Designing a minibinder against the protease Prp

The surface our binder covers is made of a helix, neighbouring strands and several glycine-rich loops, with hydrophobic side chains lying among polar and acidic ones. It belongs to the ribosomal processing cysteine protease Prp, from Bacillales.

The target sequence is: MIQVTIYRNDNRITAFKLSGHADSGPYGYDLVCAGVSAVSIGTVNAVMTLCDADLQIEQGEDGGYLYVQIPTNAVDNIEQVQLLFEGMLVSLQSIESEYGEFIKIRTL

We start from this 63-residue minibinder: MSEEEIEKEKEIKRLKTRLNRLKLQAEDVKFVQGTKSPESKRRLKELDEMMAETRRQIEEVKQ

In silico complex, binder last:
């Protein structure tokens, strides 16, 4: 199962964590993994390229885990960064609504 | 800050951005291809070596 954790403070996304592998799972799991990767990793790439944001990106201890921390000390483009990550969440929620047996999203 | 310190900070930022892109590439391989095939194992090893090299370069700039 793909697990997504969204961290918020003061109604802003401060971090997110993503875990999952395409190595095993029921029929269609690898397709959902590819879709989630395209949305999540694609958004992180867009933020780094378009917003020049100083993100902290950590790979999990187990491998196949991604932790992305969005700095809270203001950058000039914090609202643009938030919009992109809010868009990421909307896209992941759309995937979850159709493929909820393969992906779970929670907010902390 | 001196000009030398400013140039060090710029180089560290450039290297950190490169490291971040390598981390994302490695996670993309795991999410899309998995970790079991010979192809994915070879690519992940290559990415790990590139990340290690980039980390060494960051430490060299910091001295």
């Amino acid at each position: 199962m793909i697990q997504v954790t969204i961290y918020r403070n003061d109604n802003r996304i401060t971090a997110f964590k993503l875990s999952g592998h395409a190595d095993s799972g029921p029929y269609g799991y690898d397709l959902v993994c590819a879709g989630v990767s395209a949305v999540s990793i694609g958004t992180v790439n867009a933020v780094m390229t378009l917003c020049d944001a100083d993100l902290q990106i950590e790979q999990g201890e187990d491998g196949g885990y991604l932790y992305v921390q969005i700095p809270t000390n203001a950058v000039d483009n914090i609202e643009q960064v938030q919009l992109l990550f809010e868009g990421m969440l909307v896209s992941l929620q759309s995937i979850e609504s159709e493929y909820g047996e393969f992906i779970k999203i929670r907010t902390l | 800050m001196s000009e030398e310190e400013i140039e060090k900070e710029k180089e560290i930022k450039r290297l950190k951005t490169r490291l971040n892109r390598l981390k994302l590439q490695a996670e993309d391989v795991k999410f899309v291809q998995g970790t079991k095939s010979p192809e994915s194992k070879r690519r992940l090893k290559e990415l790990d070596e590139m990340m290690a090299e980039t980390r060494r370069q960051i430490e060299e700039v910091k001295q």

The binder meets Prp through its first helix and the following loop. Every structure and binding outcome here is a computational estimate, and none has been measured. We compare each mutant with the working design, the best so far, and keep its substitutions only if it comes out ahead. Substitutions are always in the binder.

We begin on the first helix with asparagine 20 to tryptophan. Asn20 rests against target Met48 and Ile57 and hydrogen bonds to the backbone of target Leu55. The mutant comes out far behind in the prediction. It cannot be placed reliably on Prp, perhaps because the bulky indole has no room here.

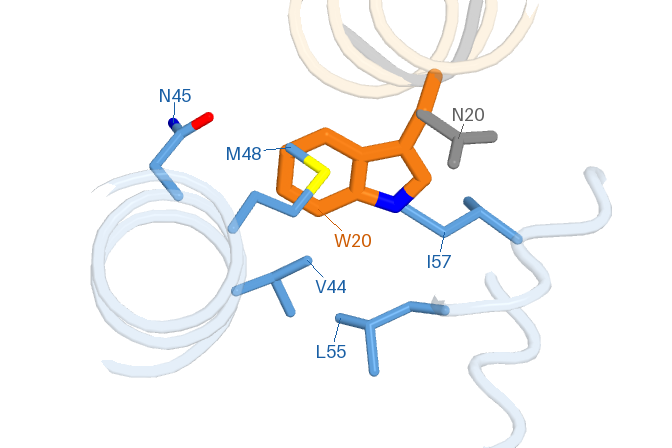
Asparagine 20 (gray) to tryptophan (orange), laid onto the earlier pose, with target Met48, Leu55 and Ile57 in blue. Here and below, any dashes link polar atoms that lie close in one sampled model; a bond that most other predictions lack is treated as absent in the text.

Further along the helix, we try glutamate 27 to tyrosine. Glu27 touches target Gln59 and Leu66, hydrogen bonding to that glutamine and to the target backbone at Gly64 and Tyr65. The prediction puts the two designs about level. The ring reaches target Leu18, Ile41, Tyr65 and Leu66, but lost hydrogen bonds and the cost of burying a hydroxyl may offset that packing.

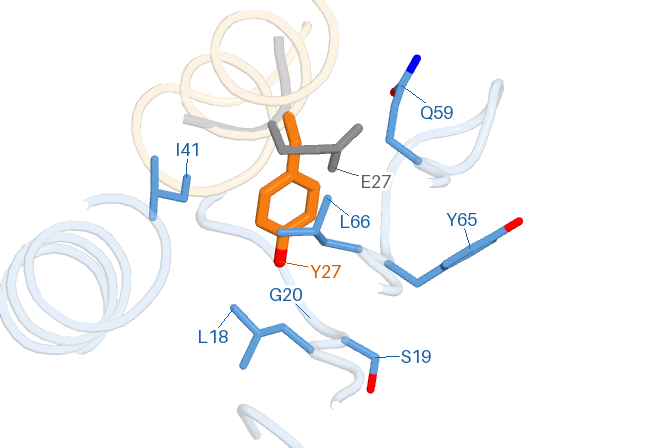
Glutamate 27 to tyrosine, with target Leu18, Ile41, Gln59, Tyr65 and Leu66.

Now take leucine 24 to histidine together with aspartate 28 to leucine. Leu24 nestles among target Ile41, Val44, Ile57 and Leu66, while Asp28 hydrogen bonds to target Ser37. This pair falls far behind, with no dependable placement. A polar ring on a hydrophobic patch could be responsible, as could the missing hydrogen bond.

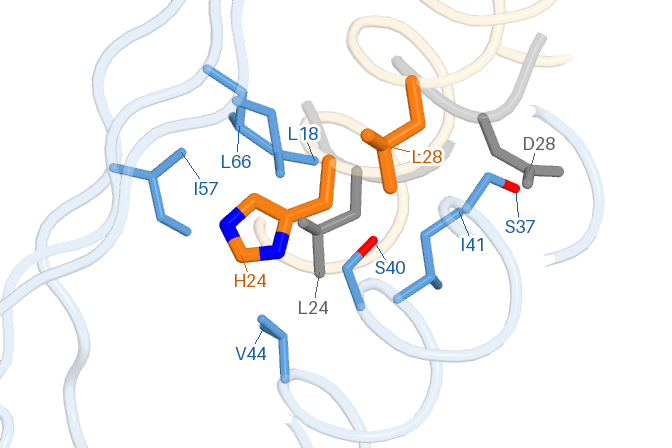
Leucine 24 to histidine and aspartate 28 to leucine, with target Ser37, Ile41, Val44 and Leu66.

Near the helix's end comes phenylalanine 31 to methionine. Phe31 lies against target Leu18, Ser19, Gly20 and Gly64. The mutant comes out ahead in the prediction and becomes the working design. Met31 still touches target Gly20 and reaches target Ile2, Cys33, Val36 and Ser37. Its flexible chain probably enters a recess that the rigid ring fits less well.

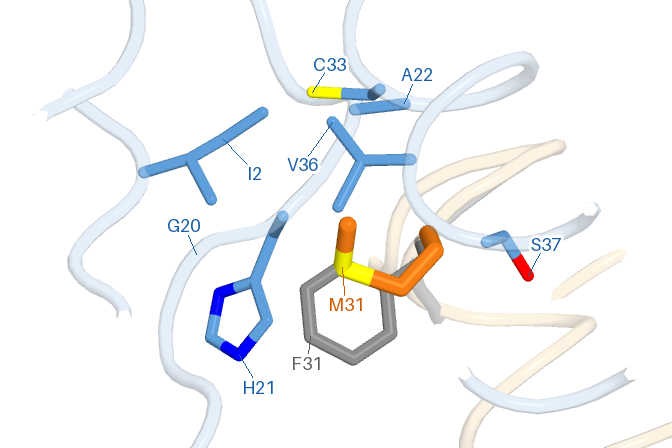
Phenylalanine 31 to methionine, with target Ile2, Gly20, Cys33, Val36 and Ser37.

Aspartate 28 to glutamine changes the side chain that hydrogen bonds to target Ser37. The result is roughly a tie, so Asp28 stays. Gln28 leans on target Ile41 instead, apparently an even trade.

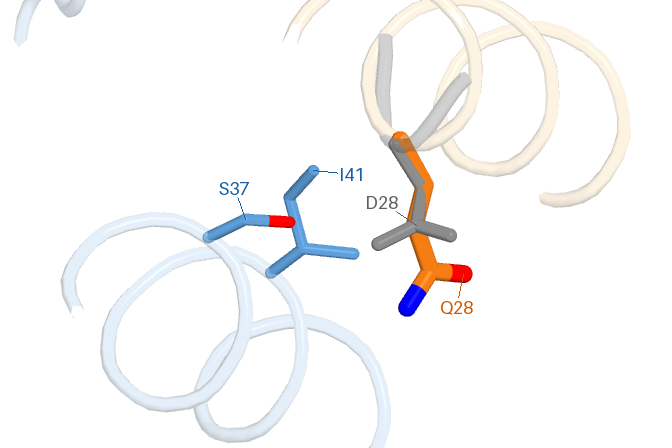
Aspartate 28 to glutamine, with target Ser37 and Ile41.

The next mutant combines alanine 26 to leucine with methionine 31 to valine. Ala26 only grazes target Gln59, whereas Met31 occupies the recess by target Ile2 and Cys33. In the prediction it lands far behind. No trustworthy pose emerges. Short, branched valine may fail to fill the recess, although the leucine could also contribute.

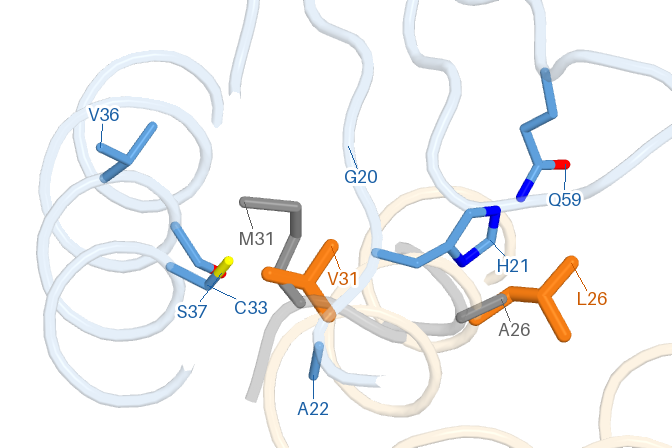
Alanine 26 to leucine and methionine 31 to valine, with target Cys33, Val36, Ser37 and Gln59.

What about leucine 24 to tyrosine? In the working design, Leu24 contacts target Ile41, Val44 and Ile57. The mutant comes out far behind, and its position on Prp is uncertain. A large ring with a polar tip is probably a poor match for this compact hydrophobic site.

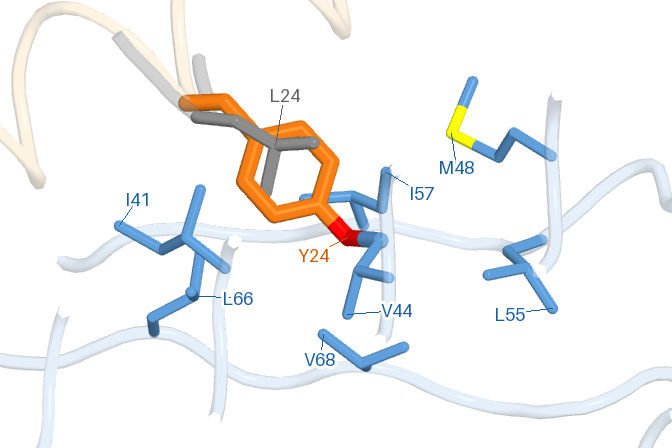
Leucine 24 to tyrosine, with target Ile41, Val44, Ile57 and Leu66.

At opposite ends of the interface, we make lysine 16 to arginine and glutamine 33 to tyrosine. Lys16 has no consistent partner, and Gln33 just brushes target Ala22. The prediction puts this mutant ahead, and both substitutions join the working design. Arg16 forms a salt bridge with target Asp54, and Tyr33 settles against target Gly28. Arginine's reach and a flat ring over glycine could each help, but we cannot divide the credit.

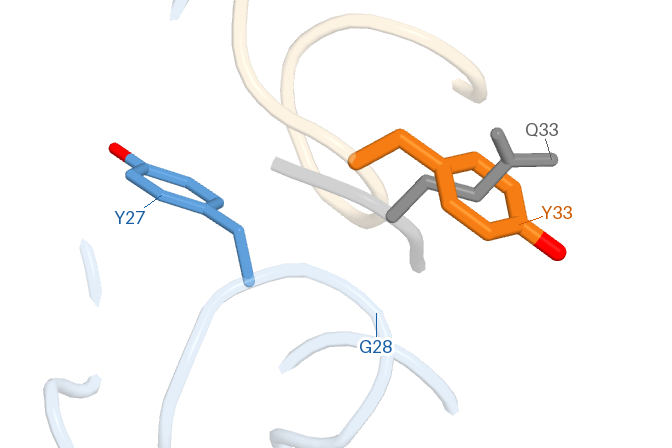
Glutamine 33 to tyrosine, with target Tyr27 and Gly28.

Next we pair lysine 23 to isoleucine with glycine 34 to tyrosine. Lys23 runs along target Ile57 and Gln59 and hydrogen bonds to the former's backbone; Gly34, in the loop, hardly meets target Tyr27. The pair comes out far behind. Ile23 keeps only packing against target Gln59, and Tyr34 skims target Gly28. Lost hydrogen bonding may matter, as may losing glycine's flexibility where the helix ends.

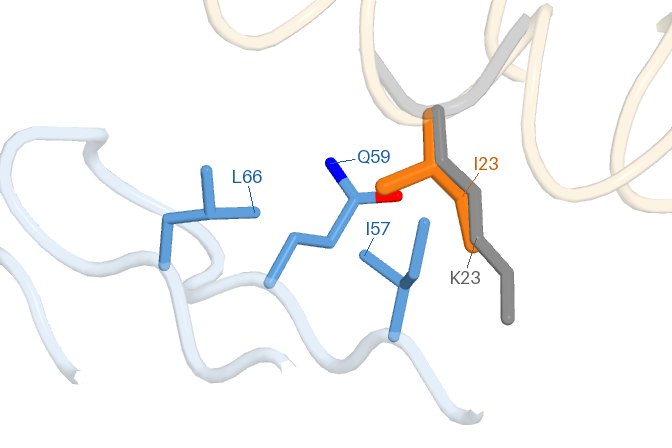
Lysine 23 to isoleucine, with target Ile57, Gln59 and Leu66.

Asparagine 20 to alanine and lysine 23 to threonine replace side chains that hydrogen bond to the target backbone at Leu55 and Ile57. This mutant trails far behind in the prediction. Ala20 touches only target Met48, Thr23 only target Gln59, and the salt bridge from binder Arg16 disappears. Both replacements seem too short to reach that backbone, though their effects are not separated.

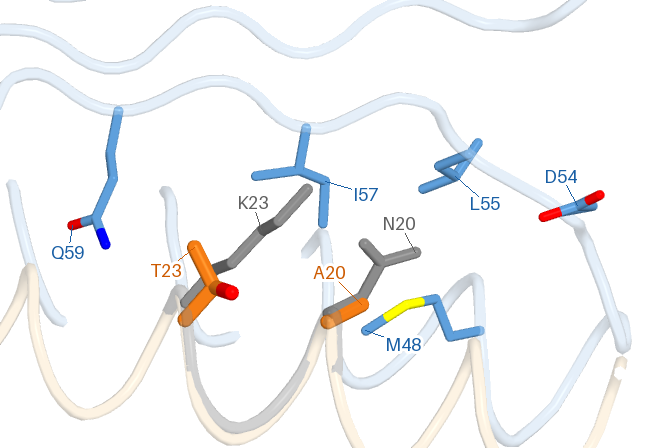
Asparagine 20 to alanine and lysine 23 to threonine, with target Met48, Leu55, Ile57 and Gln59.

Consider glutamate 27 to phenylalanine. At this stage, Glu27 touches and hydrogen bonds to target Gln59. The mutant comes out ahead, so Phe27 enters the working design. Its ring sits among target Leu18, Ser37, Ile41, Tyr65 and Leu66, while binder Lys30 takes over the bond to target Gln59. This largely hydrophobic site may prefer a ring without a hydroxyl, though tyrosine's tie comes from a different working design.

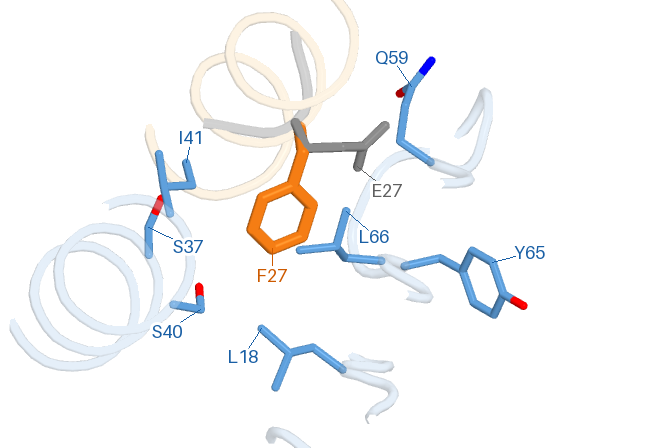
Glutamate 27 to phenylalanine, with target Leu18, Ser37, Ile41, Tyr65 and Leu66.

In the loop, glycine 34 to lysine alters a residue that only grazes target Tyr27. The prediction places it behind. Lys34 scarcely reaches target Asp23, and binder Val32 and Tyr33 both lose contact with target Gly28. Glycine may permit a turn that holds those neighbours in place.

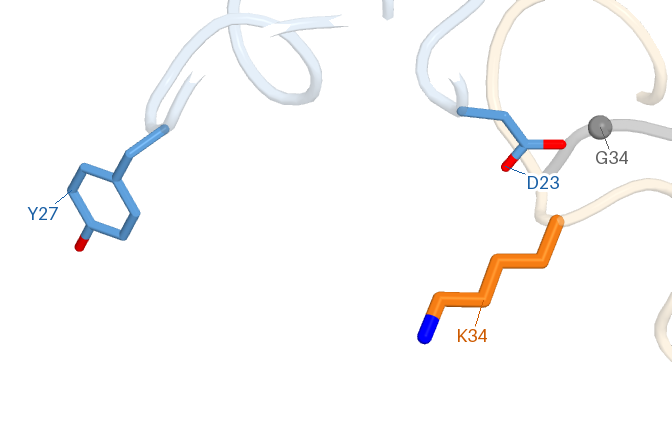
Glycine 34 to lysine, with target Asp23 and Tyr27.

Now we combine methionine 31 to tyrosine with tyrosine 33 to methionine. Met31 contacts target Ile2 and Cys33, its backbone hydrogen bonding to target His21, and Tyr33 covers target Gly28. This mutant comes out behind. Tyr31 touches target Ile2, His21 and Cys33 and bonds to the backbone of target Gly20, while Met33 still meets target Gly28. These contacts do not explain the drop.

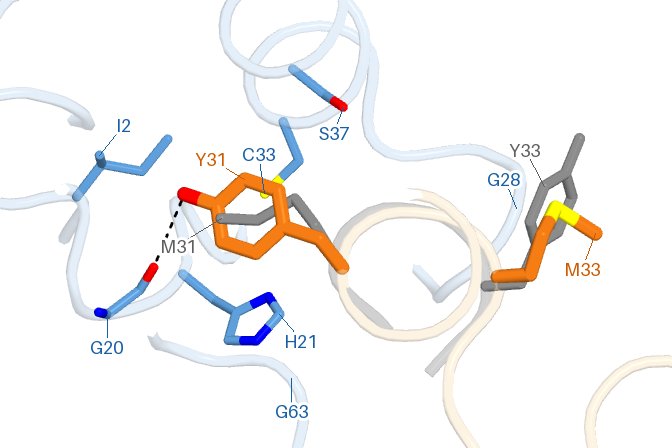
Methionine 31 to tyrosine and tyrosine 33 to methionine, with target Ile2, His21, Gly28 and Cys33.

With leucine 24 to alanine, we return to the side chain surrounded by target Ile41, Val44, Ile57 and Leu66. The mutant falls behind in the prediction. Ala24 reaches only target Ile41, so its methyl group probably leaves the site underfilled.

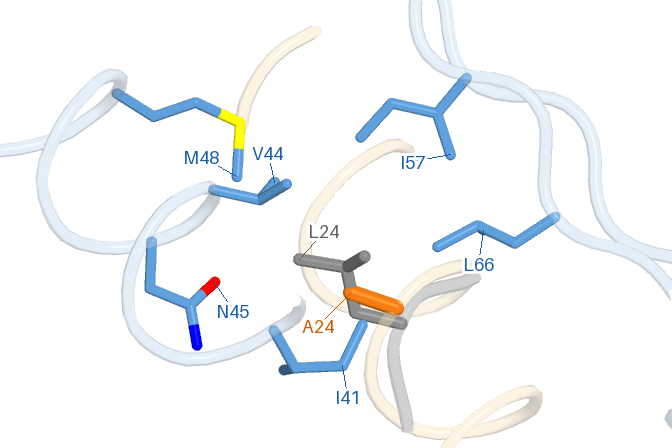
Leucine 24 to alanine, with target Ile41, Val44, Ile57 and Leu66.

Lysine 23 to glycine changes the residue lying along target Ile57 and Gln59 and bonding to that strand's backbone. It comes out behind the working design. Gly23 makes only glancing contact with target Gln59, and the likely costs are lost grip on the strand and a floppier helix.

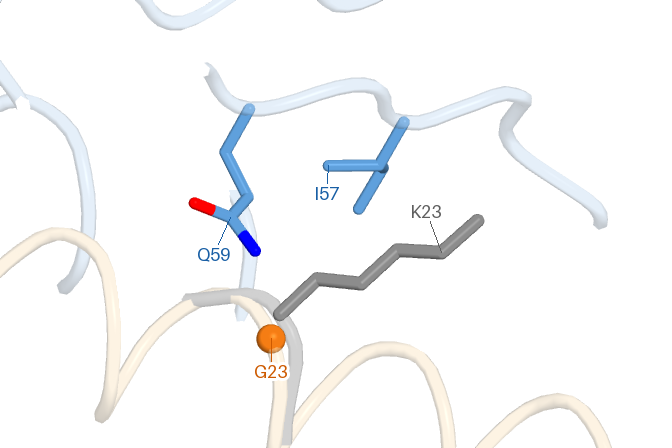
Lysine 23 to glycine, with target Ile57 and Gln59.

Then there is asparagine 20 to histidine. Asn20 still touches target Met48 and Ile57 and bonds to the backbone of target Leu55. The prediction leaves this mutant far behind. Yet His20 keeps those same interactions. Binder Lys13 loses its packing against target Asp52, but the contacts hardly account for so large a fall.

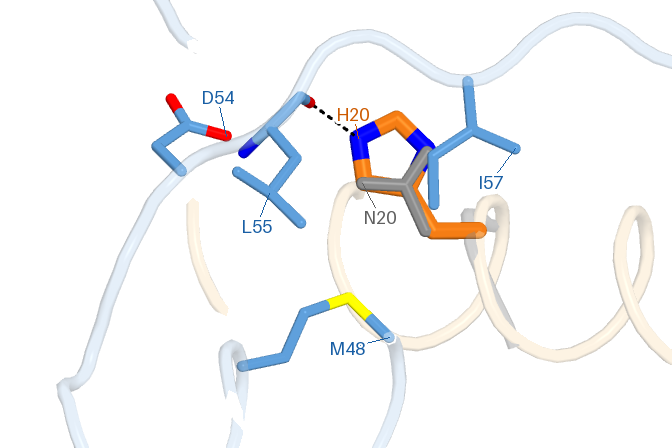
Asparagine 20 to histidine, with target Met48, Leu55 and Ile57.

Valine 32 to alanine concerns a residue whose backbone hydrogen bonds to the backbone of target Gly28. The designs come out about even, and Val32 stays. Ala32 makes the same bond, suggesting that the main chain matters most here.

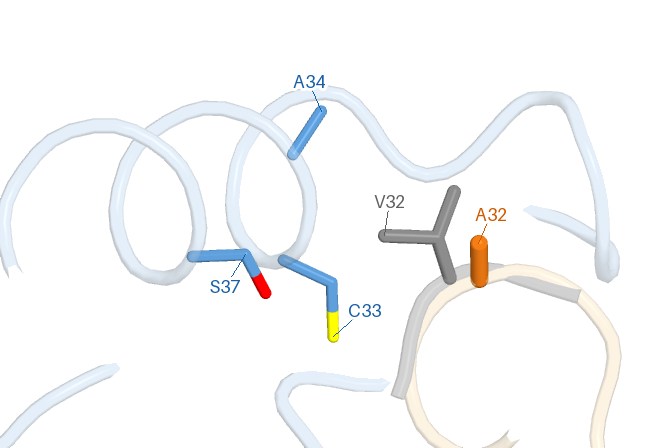
Valine 32 to alanine, with target Cys33, Ala34 and Ser37.

Another mutant carries glutamine 25 to methionine and methionine 31 to proline. Gln25 has no lasting contact with Prp, while Met31 meets target Ile2, His21 and Cys33. It comes out far behind in the prediction. The binder shifts, Met25 finds no regular partner, and Pro31 touches only target His21. Proline may distort the helix and leave the recess empty, though its effect is not isolated.

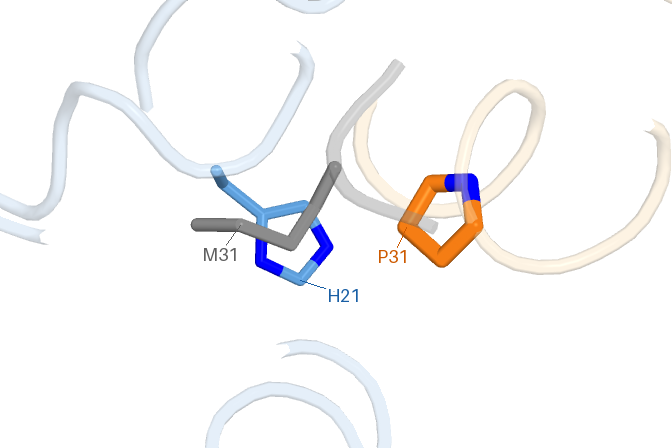
Methionine 31 to proline beside target His21, with the old binder laid onto the new pose.

We also try phenylalanine 27 to leucine with tyrosine 33 to tryptophan. Phe27 contacts target Leu18, Ser37, Ile41, Tyr65 and Leu66, and Tyr33 lies on target Gly28. The prediction puts the pair far behind. Leu27 touches target Ile41, Gln59, Gly63 and Leu66 but misses the ring's other partners, while Trp33 stays on target Gly28. Poorer filling by leucine is plausible, but tryptophan's bulk may share the blame.

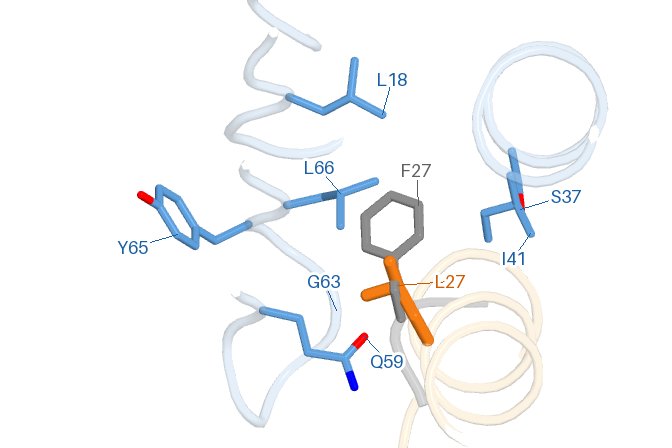
Phenylalanine 27 to leucine, with target Leu18, Ile41, Gln59, Tyr65 and Leu66.

The best design overall therefore carries lysine 16 to arginine, glutamate 27 to phenylalanine, phenylalanine 31 to methionine and glutamine 33 to tyrosine. It comes out far ahead of the starting design in the prediction, with a confidently modelled interface.

Its sequence is: MSEEEIEKEKEIKRLRTRLNRLKLQAFDVKMVYGTKSPESKRRLKELDEMMAETRRQIEEVKQ

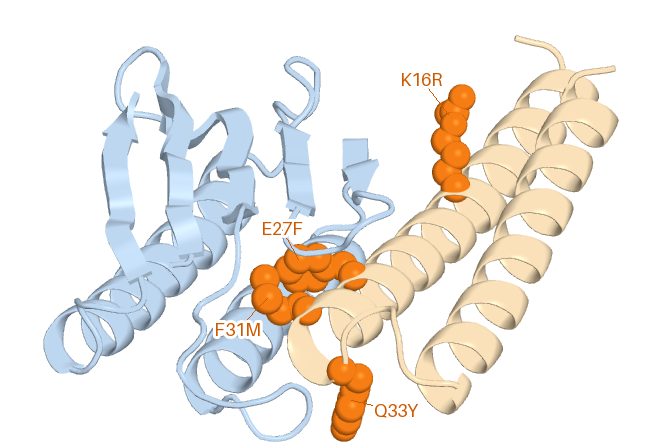
The final complex, with the target pale blue, the binder pale orange and side chains that differ from the start as orange spheres.

So what does Prp want from a binder? The predictions favor a closely fitted hydrophobic stripe along one helix: Leu24 against target Ile41, Val44, Ile57 and Leu66, aromatic Phe27 reaching target Leu18 and Tyr65, and flexible Met31 beside target Ile2 and Cys33. Next to that stripe, they favor the binder's compact Asn20 and long Lys23, both hydrogen bonded to the target backbone. At the ends, they favor Arg16 near target Asp54 and Tyr33 over target Gly28, supported only as a pair, along with glycine at binder position 34.

The binder's positions 28 and 32 show some latitude, accepting glutamine and alanine respectively. The predictions argue against rings at position 20, shrinking Leu24 or giving it a polar ring, shortening Lys23, and replacing Gly34. On the weaker evidence of paired substitutions, they also discourage leucine at position 27 and valine, tyrosine or proline at position 31.